Redesigning a nanobody against ribosomal protein L30

The target is 50S ribosomal protein L30 from Nitrospiraceae: MSSAKKNEVSCLVIKLKRSPIGSNKNIRLILKGLGLRRMQQVVQRPDTKQVQGLVDKVKHLVEVTHP

The starting nanobody, numbered sequentially along its chain, is: QVQLVESGGGLVQAGGSLRLSCAVSGRTLIPLTLGWFRQAPGKEREFVATILELLDKILYADSVKGRFTISRDTAKNMVFLQMNSLKIEDTALYYCAVALDADIGLATRPSFYDYWGQGTQVTVSS

In silico complex, binder last:
């Protein structure tokens, strides 16, 4: 069982820096997939290629840091 | 692998004060939401107070506003709950809880929190 992914996978801290109001459907779906619905939240996600790809598509709306 | 250990509970007369502490330990997780919940016998676990890091926001349940103060010592990874003007209805098992994310709209919900302590009992007598 547990090929426990070692905690060597770092995390991304992702916060909206601009309102997503007016964004097209694809942008809204990406934000939903990251868990970002509004300006009053910050999410922490694994720094994987999948997450990086999503973040790249919404880079104009988000602030991303490594904790 | 975040571990939470509460302390500071006890028996206190109505009108008195207690300070609860929560030691937060873990290797690689930096929680963004740190809060206190409580549960009286026969009741649902209810929100008391929370700190949302990076959003610079502190939330309190209406029933404790002005009487309870949540605070944090980041250097020591400690969360505190100062409880003043205690009432008999504050009697409960108090839990420290943390979440990896921060969300003002969800931070009052127990289901938002990822890790929980075992709780410390606060009993307020008349």
């Amino acid at each position: 069982m547990s090929s426990a992914k070692k905690n060597e996978v770092s995390c991304l801290v992702i916060k909206l820096k601009r309102s997503p109001i007016g964004s097209n459907k694809n942008i809204r779906l990406i934000l939903k997939g990251l868990g970002l619905r509004r300006m009053q939240q910050v999410v922490q996600r694994p720094d994987t290629k999948q997450v990086q790809g999503l973040v790249d598509k919404v880079k104009h709306l988000v602030e991303v840091t490594h904790p | 692998q975040v571990q939470l250990v509460e302390s500071g509970g006890g028996l206190v007369q109505a009108g008195g004060s207690l300070r609860l502490s929560c030691a937060v330990s873990g290797r690689t997780l930096i929680p963004l939401t740190l809060g206190w919940f409580r549960q009286a016998p026969g009741k649902e676990r209810e929100f008391v107070a929370t700190i949302l890091e990076l959003l610079d926001k502190i939330l309190y349940a209406d029933s404790v506003k002005g009487r309870f103060t949540i605070s944090r010592d980041t250097a020591k990874n400690m969360v505190f709950l100062q409880m003043n003007s205690l009432k008999i209805e504050d009697t409960a098992l108090y839990y420290c809880a943390v979440a990896l994310d921060a969300d003002i709209g969800l931070a009052t919900r127990p289901s938002f929190y990822d890790y929980w302590g075992q709780g410390t009992q606060v009993t307020v007598s008349s």

Every structure and every statement about binding here is a computational prediction, not a measurement.

The first variant changes Leu100 to Arg and Asp101 to Ser in the binder's CDR3, and is predicted to weaken binding. In the starting design, both residues hydrogen-bond with the target's Gln44, and Asp101 also rests against Val43 and forms a salt bridge with Arg45. The variant cannot be placed reliably on the target. Removing an acid and adding a positive charge near a target arginine may be the problem.

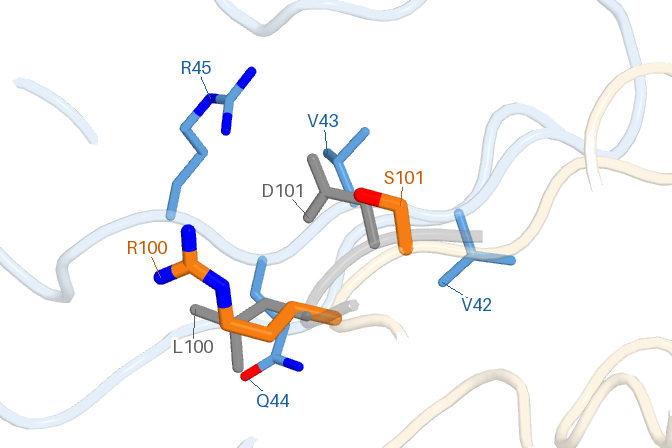
Asp101 to Ser and Leu100 to Arg near the target's Val43, Gln44 and Arg45, with old side chains gray, new ones orange and target residues blue. In every panel, a dashed line is a polar contact in that particular model; only those that persist from model to model count as bonds in the text.

Changing Ile30 to Leu, Leu54 to Asn and Ala102 to Leu makes the nanobody less likely to bind, by the model. Ile30 in CDR1 contacts the target's Gln44 and Pro67, Leu54 in CDR2 contacts Lys15 and Val42, and Ala102 pairs backbone to backbone with Val42. With all three loops altered and no dependable binding arrangement, blame cannot be assigned.

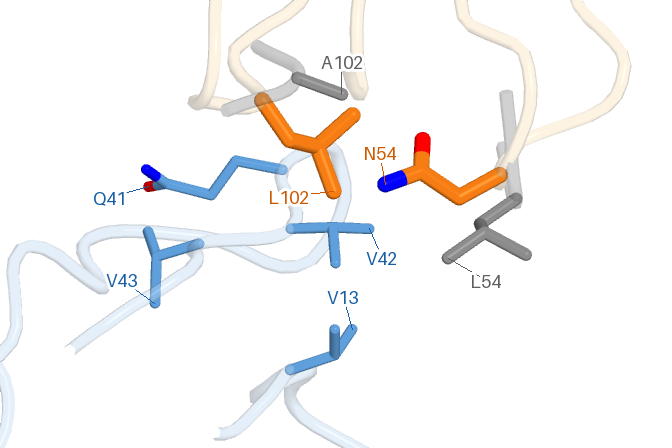
Leu54 to Asn and Ala102 to Leu, overlaid on the earlier pose, near the target's Val13, Val42 and Val43.

For Leu54 to Met, Leu55 to Val and Asp103 to Ser, the predicted effect is negative. The binder's Leu55 lies across the target strand from Gln40 to Val42, while Asp103 has a salt bridge with Arg38 and a hydrogen bond to Gln41. The new position is uncertain, but valine has less reach than leucine, and serine cannot form a salt bridge.

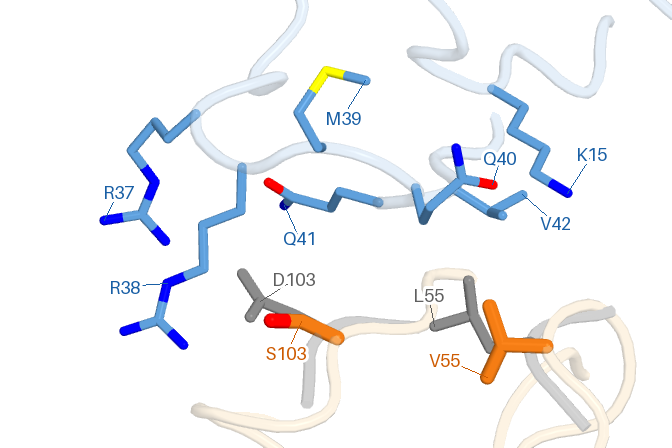
Leu55 to Val and Asp103 to Ser beside the target's Arg38 and Gln40 to Val42.

Asp101 to Glu with Gly105 to Leu leaves predicted binding about the same. Glutamate keeps the contacts with the target's Val43 and Arg45 but loses the hydrogen bond to Gln44. Leu105 settles against Arg38, which glycine only grazed, and the binder's Asp103 loses its hydrogen bond to Gln41. Gains and losses may cancel, and the starting sequence remains the working design.

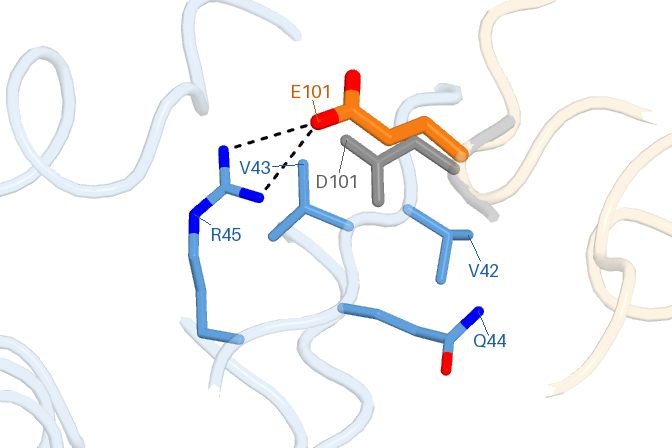
Asp101 to Glu beside the target's Val43, Gln44 and Arg45.

Leu54 to Gly on its own is predicted to strengthen binding. Leucine sat against the target's Val42 and made a backbone hydrogen bond to Lys15, whereas glycine hardly meets either, and the binder's Asp103 loses its hydrogen bond to Gln41. These contacts do not explain the gain, though glycine's flexible backbone might let CDR2 settle more comfortably. Gly54 enters the working design.

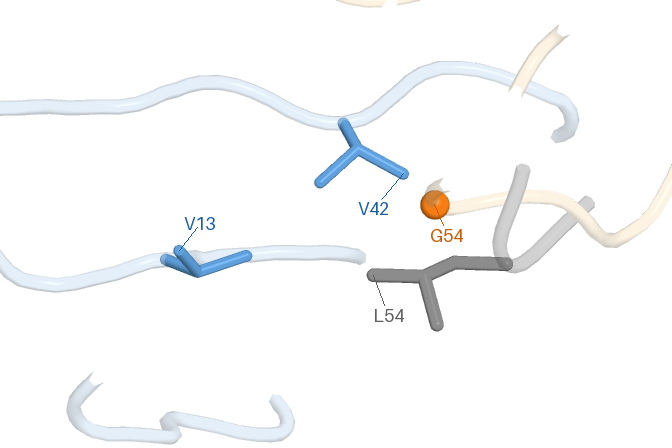
Leu54 to Gly near the target's Val13 and Val42.

Next comes Asp103 to Tyr, which the model makes much less likely to bind. In the working design, Asp103 forms salt bridges with both Arg37 and Arg38 on a target loop and leans on Gln41. A neutral ring cannot replace that charge pairing, which plausibly matters in this setting, and the model finds no convincing fit.

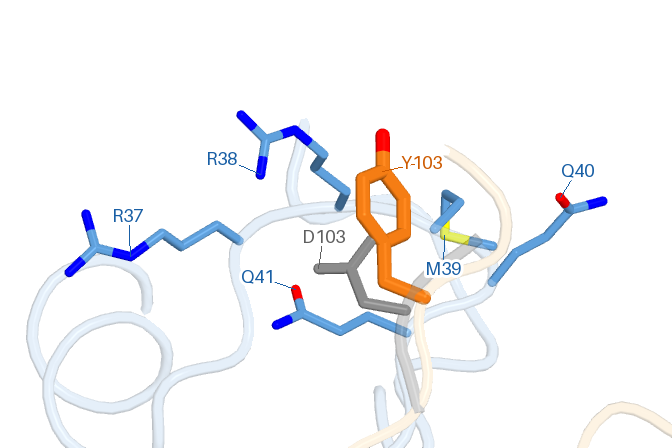
Asp103 to Tyr near the target's Arg37, Arg38 and Gln41.

Leu32 to Val together with Gly54 to Gln is predicted to weaken binding sharply. Leu32 in CDR1 rests on the target's Val42 and Gln44, while Gly54 only skims Lys15 and Val42. The variant's placement is unreliable. Valine may be too short to cover the strand, or glutamine may put a polar group against a nonpolar patch.

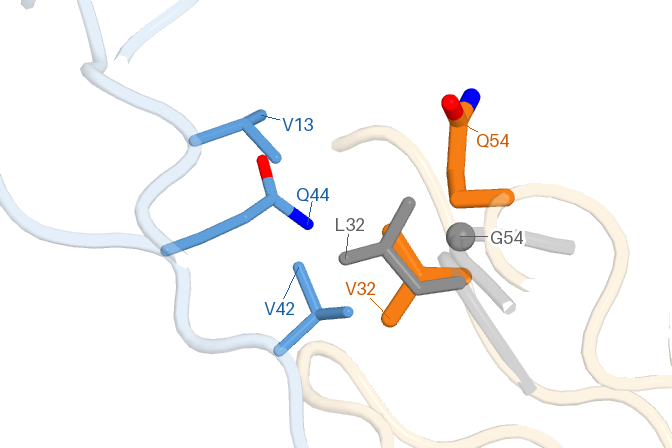
Gly54 to Gln and Leu32 to Val, overlaid on the earlier pose, near the target's Val13, Val42 and Gln44.

Asp101 to Glu, this time alone, has a negative predicted effect. Aspartate touches the target's Val43, hydrogen-bonds to the backbone of Gln44 and pairs with Arg45, and with glutamate no clear arrangement emerges. Since the charge is unchanged, the extra carbon probably shifts the acid away from the spot that suits these neighbors.

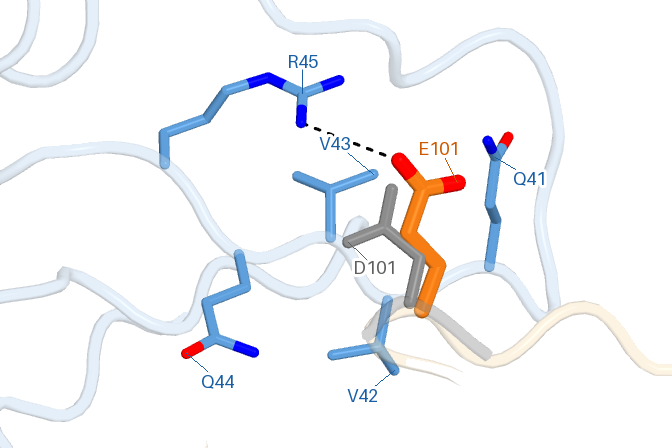
Asp101 to Glu alongside the target's Gln41 to Arg45.

With Leu55 to Ser and Leu106 to Tyr, the nanobody is far less likely to bind, by the model. Leu55 covers the target's Gln40, Gln41 and Val42, whereas Leu106 just brushes Arg37 and Arg38. The model cannot settle on a complex. Losing the nonpolar cover at 55 is a reasonable suspect, although the bulkier tyrosine could also interfere.

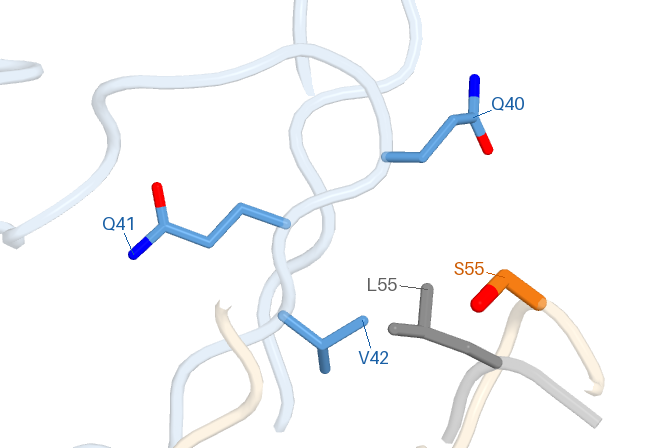
Leu55 to Ser beside the target's Gln40, Gln41 and Val42.

The pair Leu32 to Met and Asp103 to Glu is predicted to weaken binding. Both changes are conservative, yet Leu32's contacts with the target's Val42 and Gln44 and Asp103's salt bridges with Arg37 and Arg38 give way to an uncertain placement. This suggests that shape matters at one or both sites, beyond being greasy or acidic.

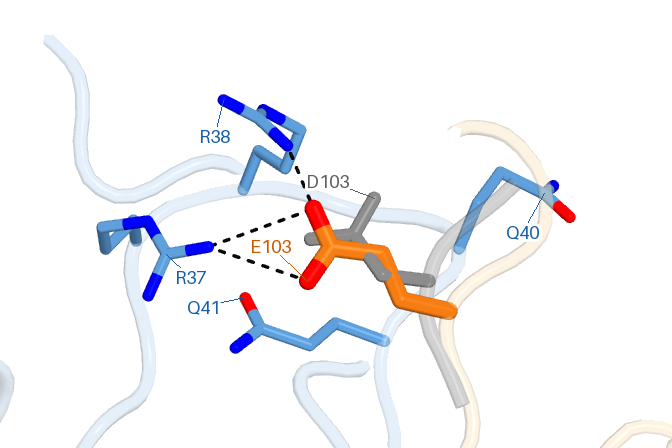
Asp103 to Glu near the target's Arg37, Arg38 and Gln41.

Changing Leu100 to Val and Ile104 to Phe has a positive predicted effect. Val100 keeps the backbone hydrogen bond to the target's Gln44, and Phe104 keeps the backbone pairing with Gln40, though it loses isoleucine's packing there. No new contact at either position accounts for the improvement. Valine favors extended backbones and might steady CDR3 along the target strand, but neither change is tested alone. Both join the working design.

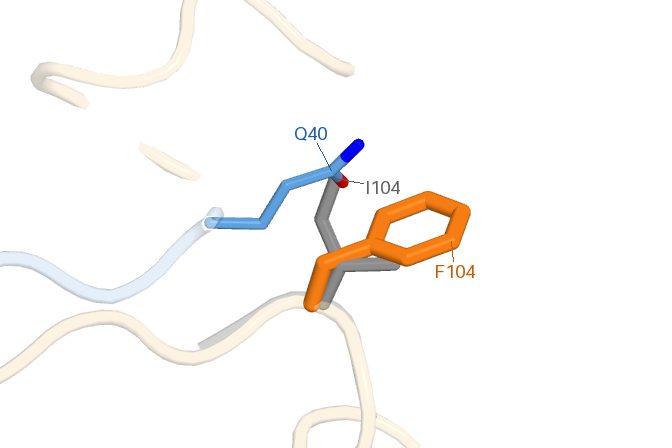
Ile104 to Phe beside the target's Gln40.

The variant combining Gly54 to Tyr, Asp101 to Glu and Asp103 to Tyr is more likely to bind, by the model, and becomes the working design. Gly54 by now offered a backbone hydrogen bond to the target's Lys15; tyrosine instead lies across Val13, Val42 and Thr65. Glu101 stays on Val43 and trades the bonds to Gln44 and Arg45 for a hydrogen bond to Gln41. Tyr103 gives up the salt bridge with Arg38 but rests against that residue and Gln41.

Elsewhere in the binder, Ile30 gains contact with the target's Pro67 and Leu32 with Val13 and Val43, while Leu29 leaves Cys11 and Phe104 loses its pairing with Gln40. The interface appears to have shifted from charge pairing toward nonpolar packing. Glu101 and Tyr103 were each unfavorable alone in an earlier design, so their value seems to depend on their surroundings, which now include Tyr54, Val100 and Phe104.

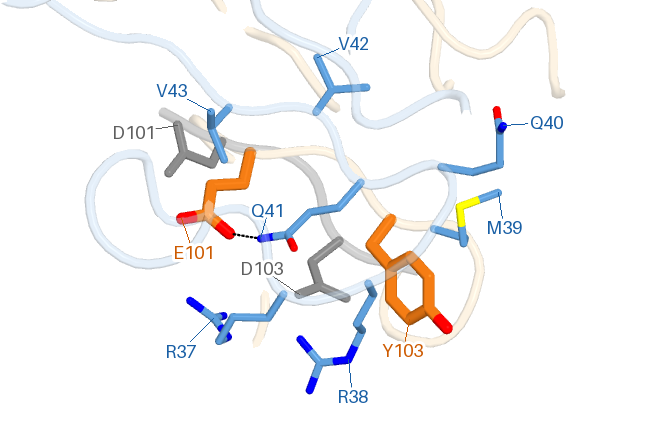
Asp101 to Glu and Asp103 to Tyr along the target's Arg37 to Val43.

Ile30 to Ser plus Ala102 to Val is predicted to weaken binding greatly. Ile30 sits against the target's Pro67 and makes a backbone hydrogen bond to Gln44, while Ala102 both pairs with and touches Val42. No trustworthy complex results. Serine offers proline little nonpolar surface, and a branched valine may crowd the closely paired backbones.

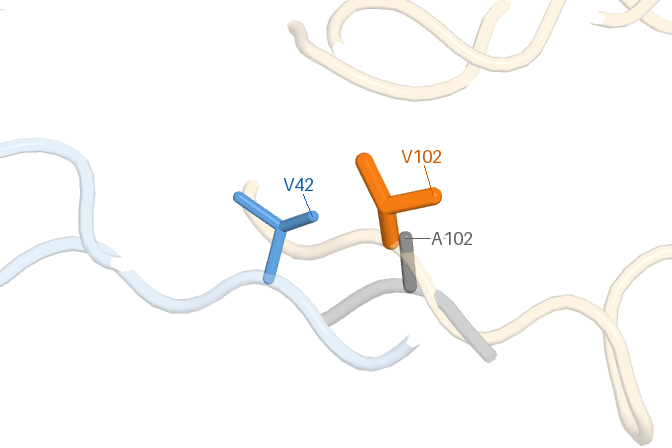
Ala102 to Val next to the target's Val42.

For Thr28 to Lys, Ile30 to Val and Glu101 to Tyr, the predicted effect is strongly negative. Position 28 stays peripheral, with lysine only grazing the target's Cys11, and Val30 keeps the contacts with Gln44 and Pro67. Tyr101 still lies on Val43 but loses the hydrogen bond to Gln41. That is the clearest loss, though it may not explain so large a drop.

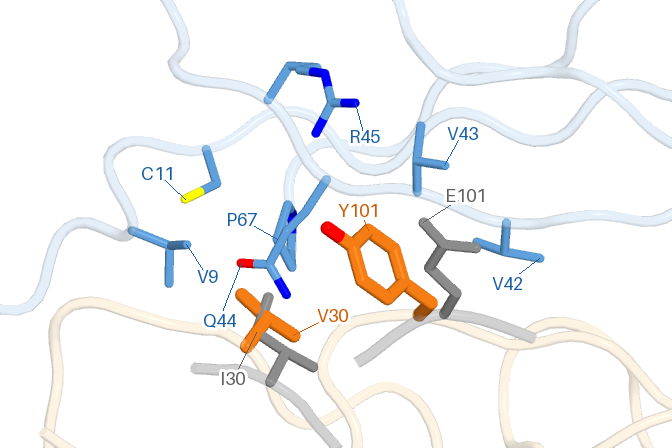
Ile30 to Val and Glu101 to Tyr near the target's Val43, Gln44 and Pro67.

Leu32 to Ile with Leu55 to Phe makes binding much less likely, by the model. Leu32 nestles against the target's Val13, Val42 and Val43, and Leu55 against Lys15, Gln40 and Val42. Both replacements are hydrophobic, yet the variant has no well-defined position. Isoleucine's branch near the backbone or phenylalanine's wide ring may spoil the fit around Val42.

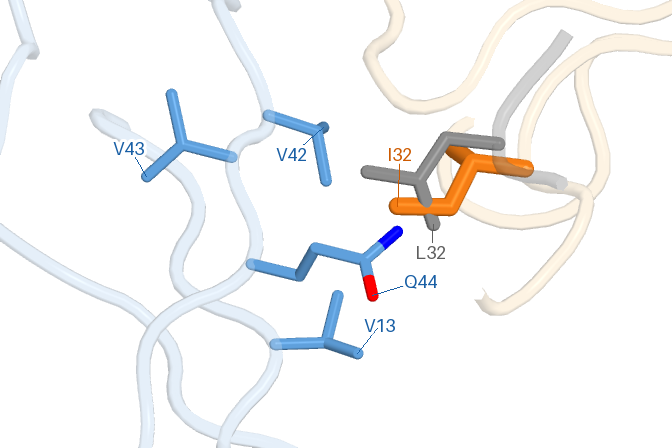
Leu32 to Ile near the target's Val13, Val42 and Val43.

Changing Ile30 to Thr and Ala102 to Trp is predicted to weaken binding substantially. The original residues hold the target's Gln44, Pro67 and Val42, and the model cannot place the variant with any assurance. Threonine makes the contact with proline more polar, and tryptophan probably needs far more room than there is beside Val42.

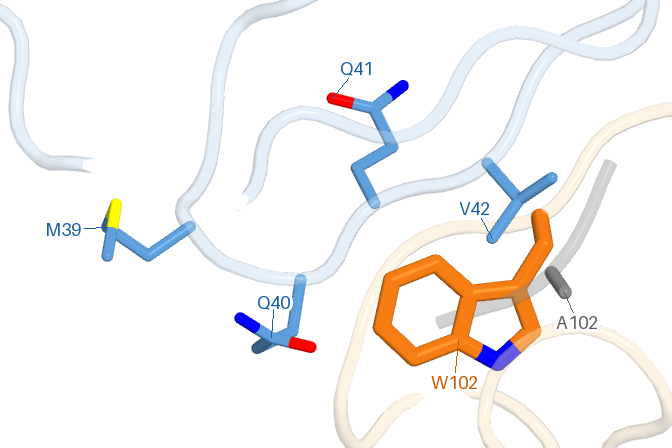
Ala102 to Trp, overlaid on the earlier pose, near the target's Gln40, Gln41 and Val42.

The best design overall carries Leu54 to Tyr (by way of Gly), Leu100 to Val, Asp101 to Glu, Asp103 to Tyr and Ile104 to Phe. The model makes it far more likely to bind than the starting nanobody, with moderate confidence in the interface.

Its sequence is: QVQLVESGGGLVQAGGSLRLSCAVSGRTLIPLTLGWFRQAPGKEREFVATILEYLDKILYADSVKGRFTISRDTAKNMVFLQMNSLKIEDTALYYCAVAVEAYFGLATRPSFYDYWGQGTQVTVSS

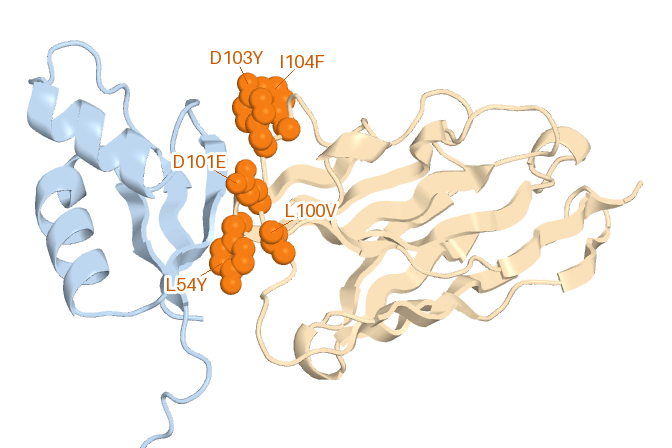
The final complex, with the target pale blue, the binder pale orange and side chains that differ from the start as orange spheres.

The predictions favor a binder that follows the target's strand from Gln40 to Gln44 and covers the nonpolar surface around Val13, Val42 and Val43. Binder positions 30 and 100 hydrogen-bond to Gln44 through the backbone, with isoleucine at 30 also covering Pro67. A small alanine at 102 pairs with Val42, and leucines at 32 and 55 enclose that same residue. Tyrosine at 54 extends the cover to Val13 and Thr65, although glycine there also improves on leucine. At 101 the predictions favor an acid, and at 103 either aspartate pairing with Arg38 or, in the final combination, tyrosine resting against it.

The model argues against larger residues at 102, polar ones at 30 and 55, and replacing either leucine even with a similar side chain, though all of these were tried only alongside other changes. It also argues against taking Glu101 or Tyr103 out of context, since each is predicted to weaken binding alone in an earlier design, yet both belong to the most favorable combination.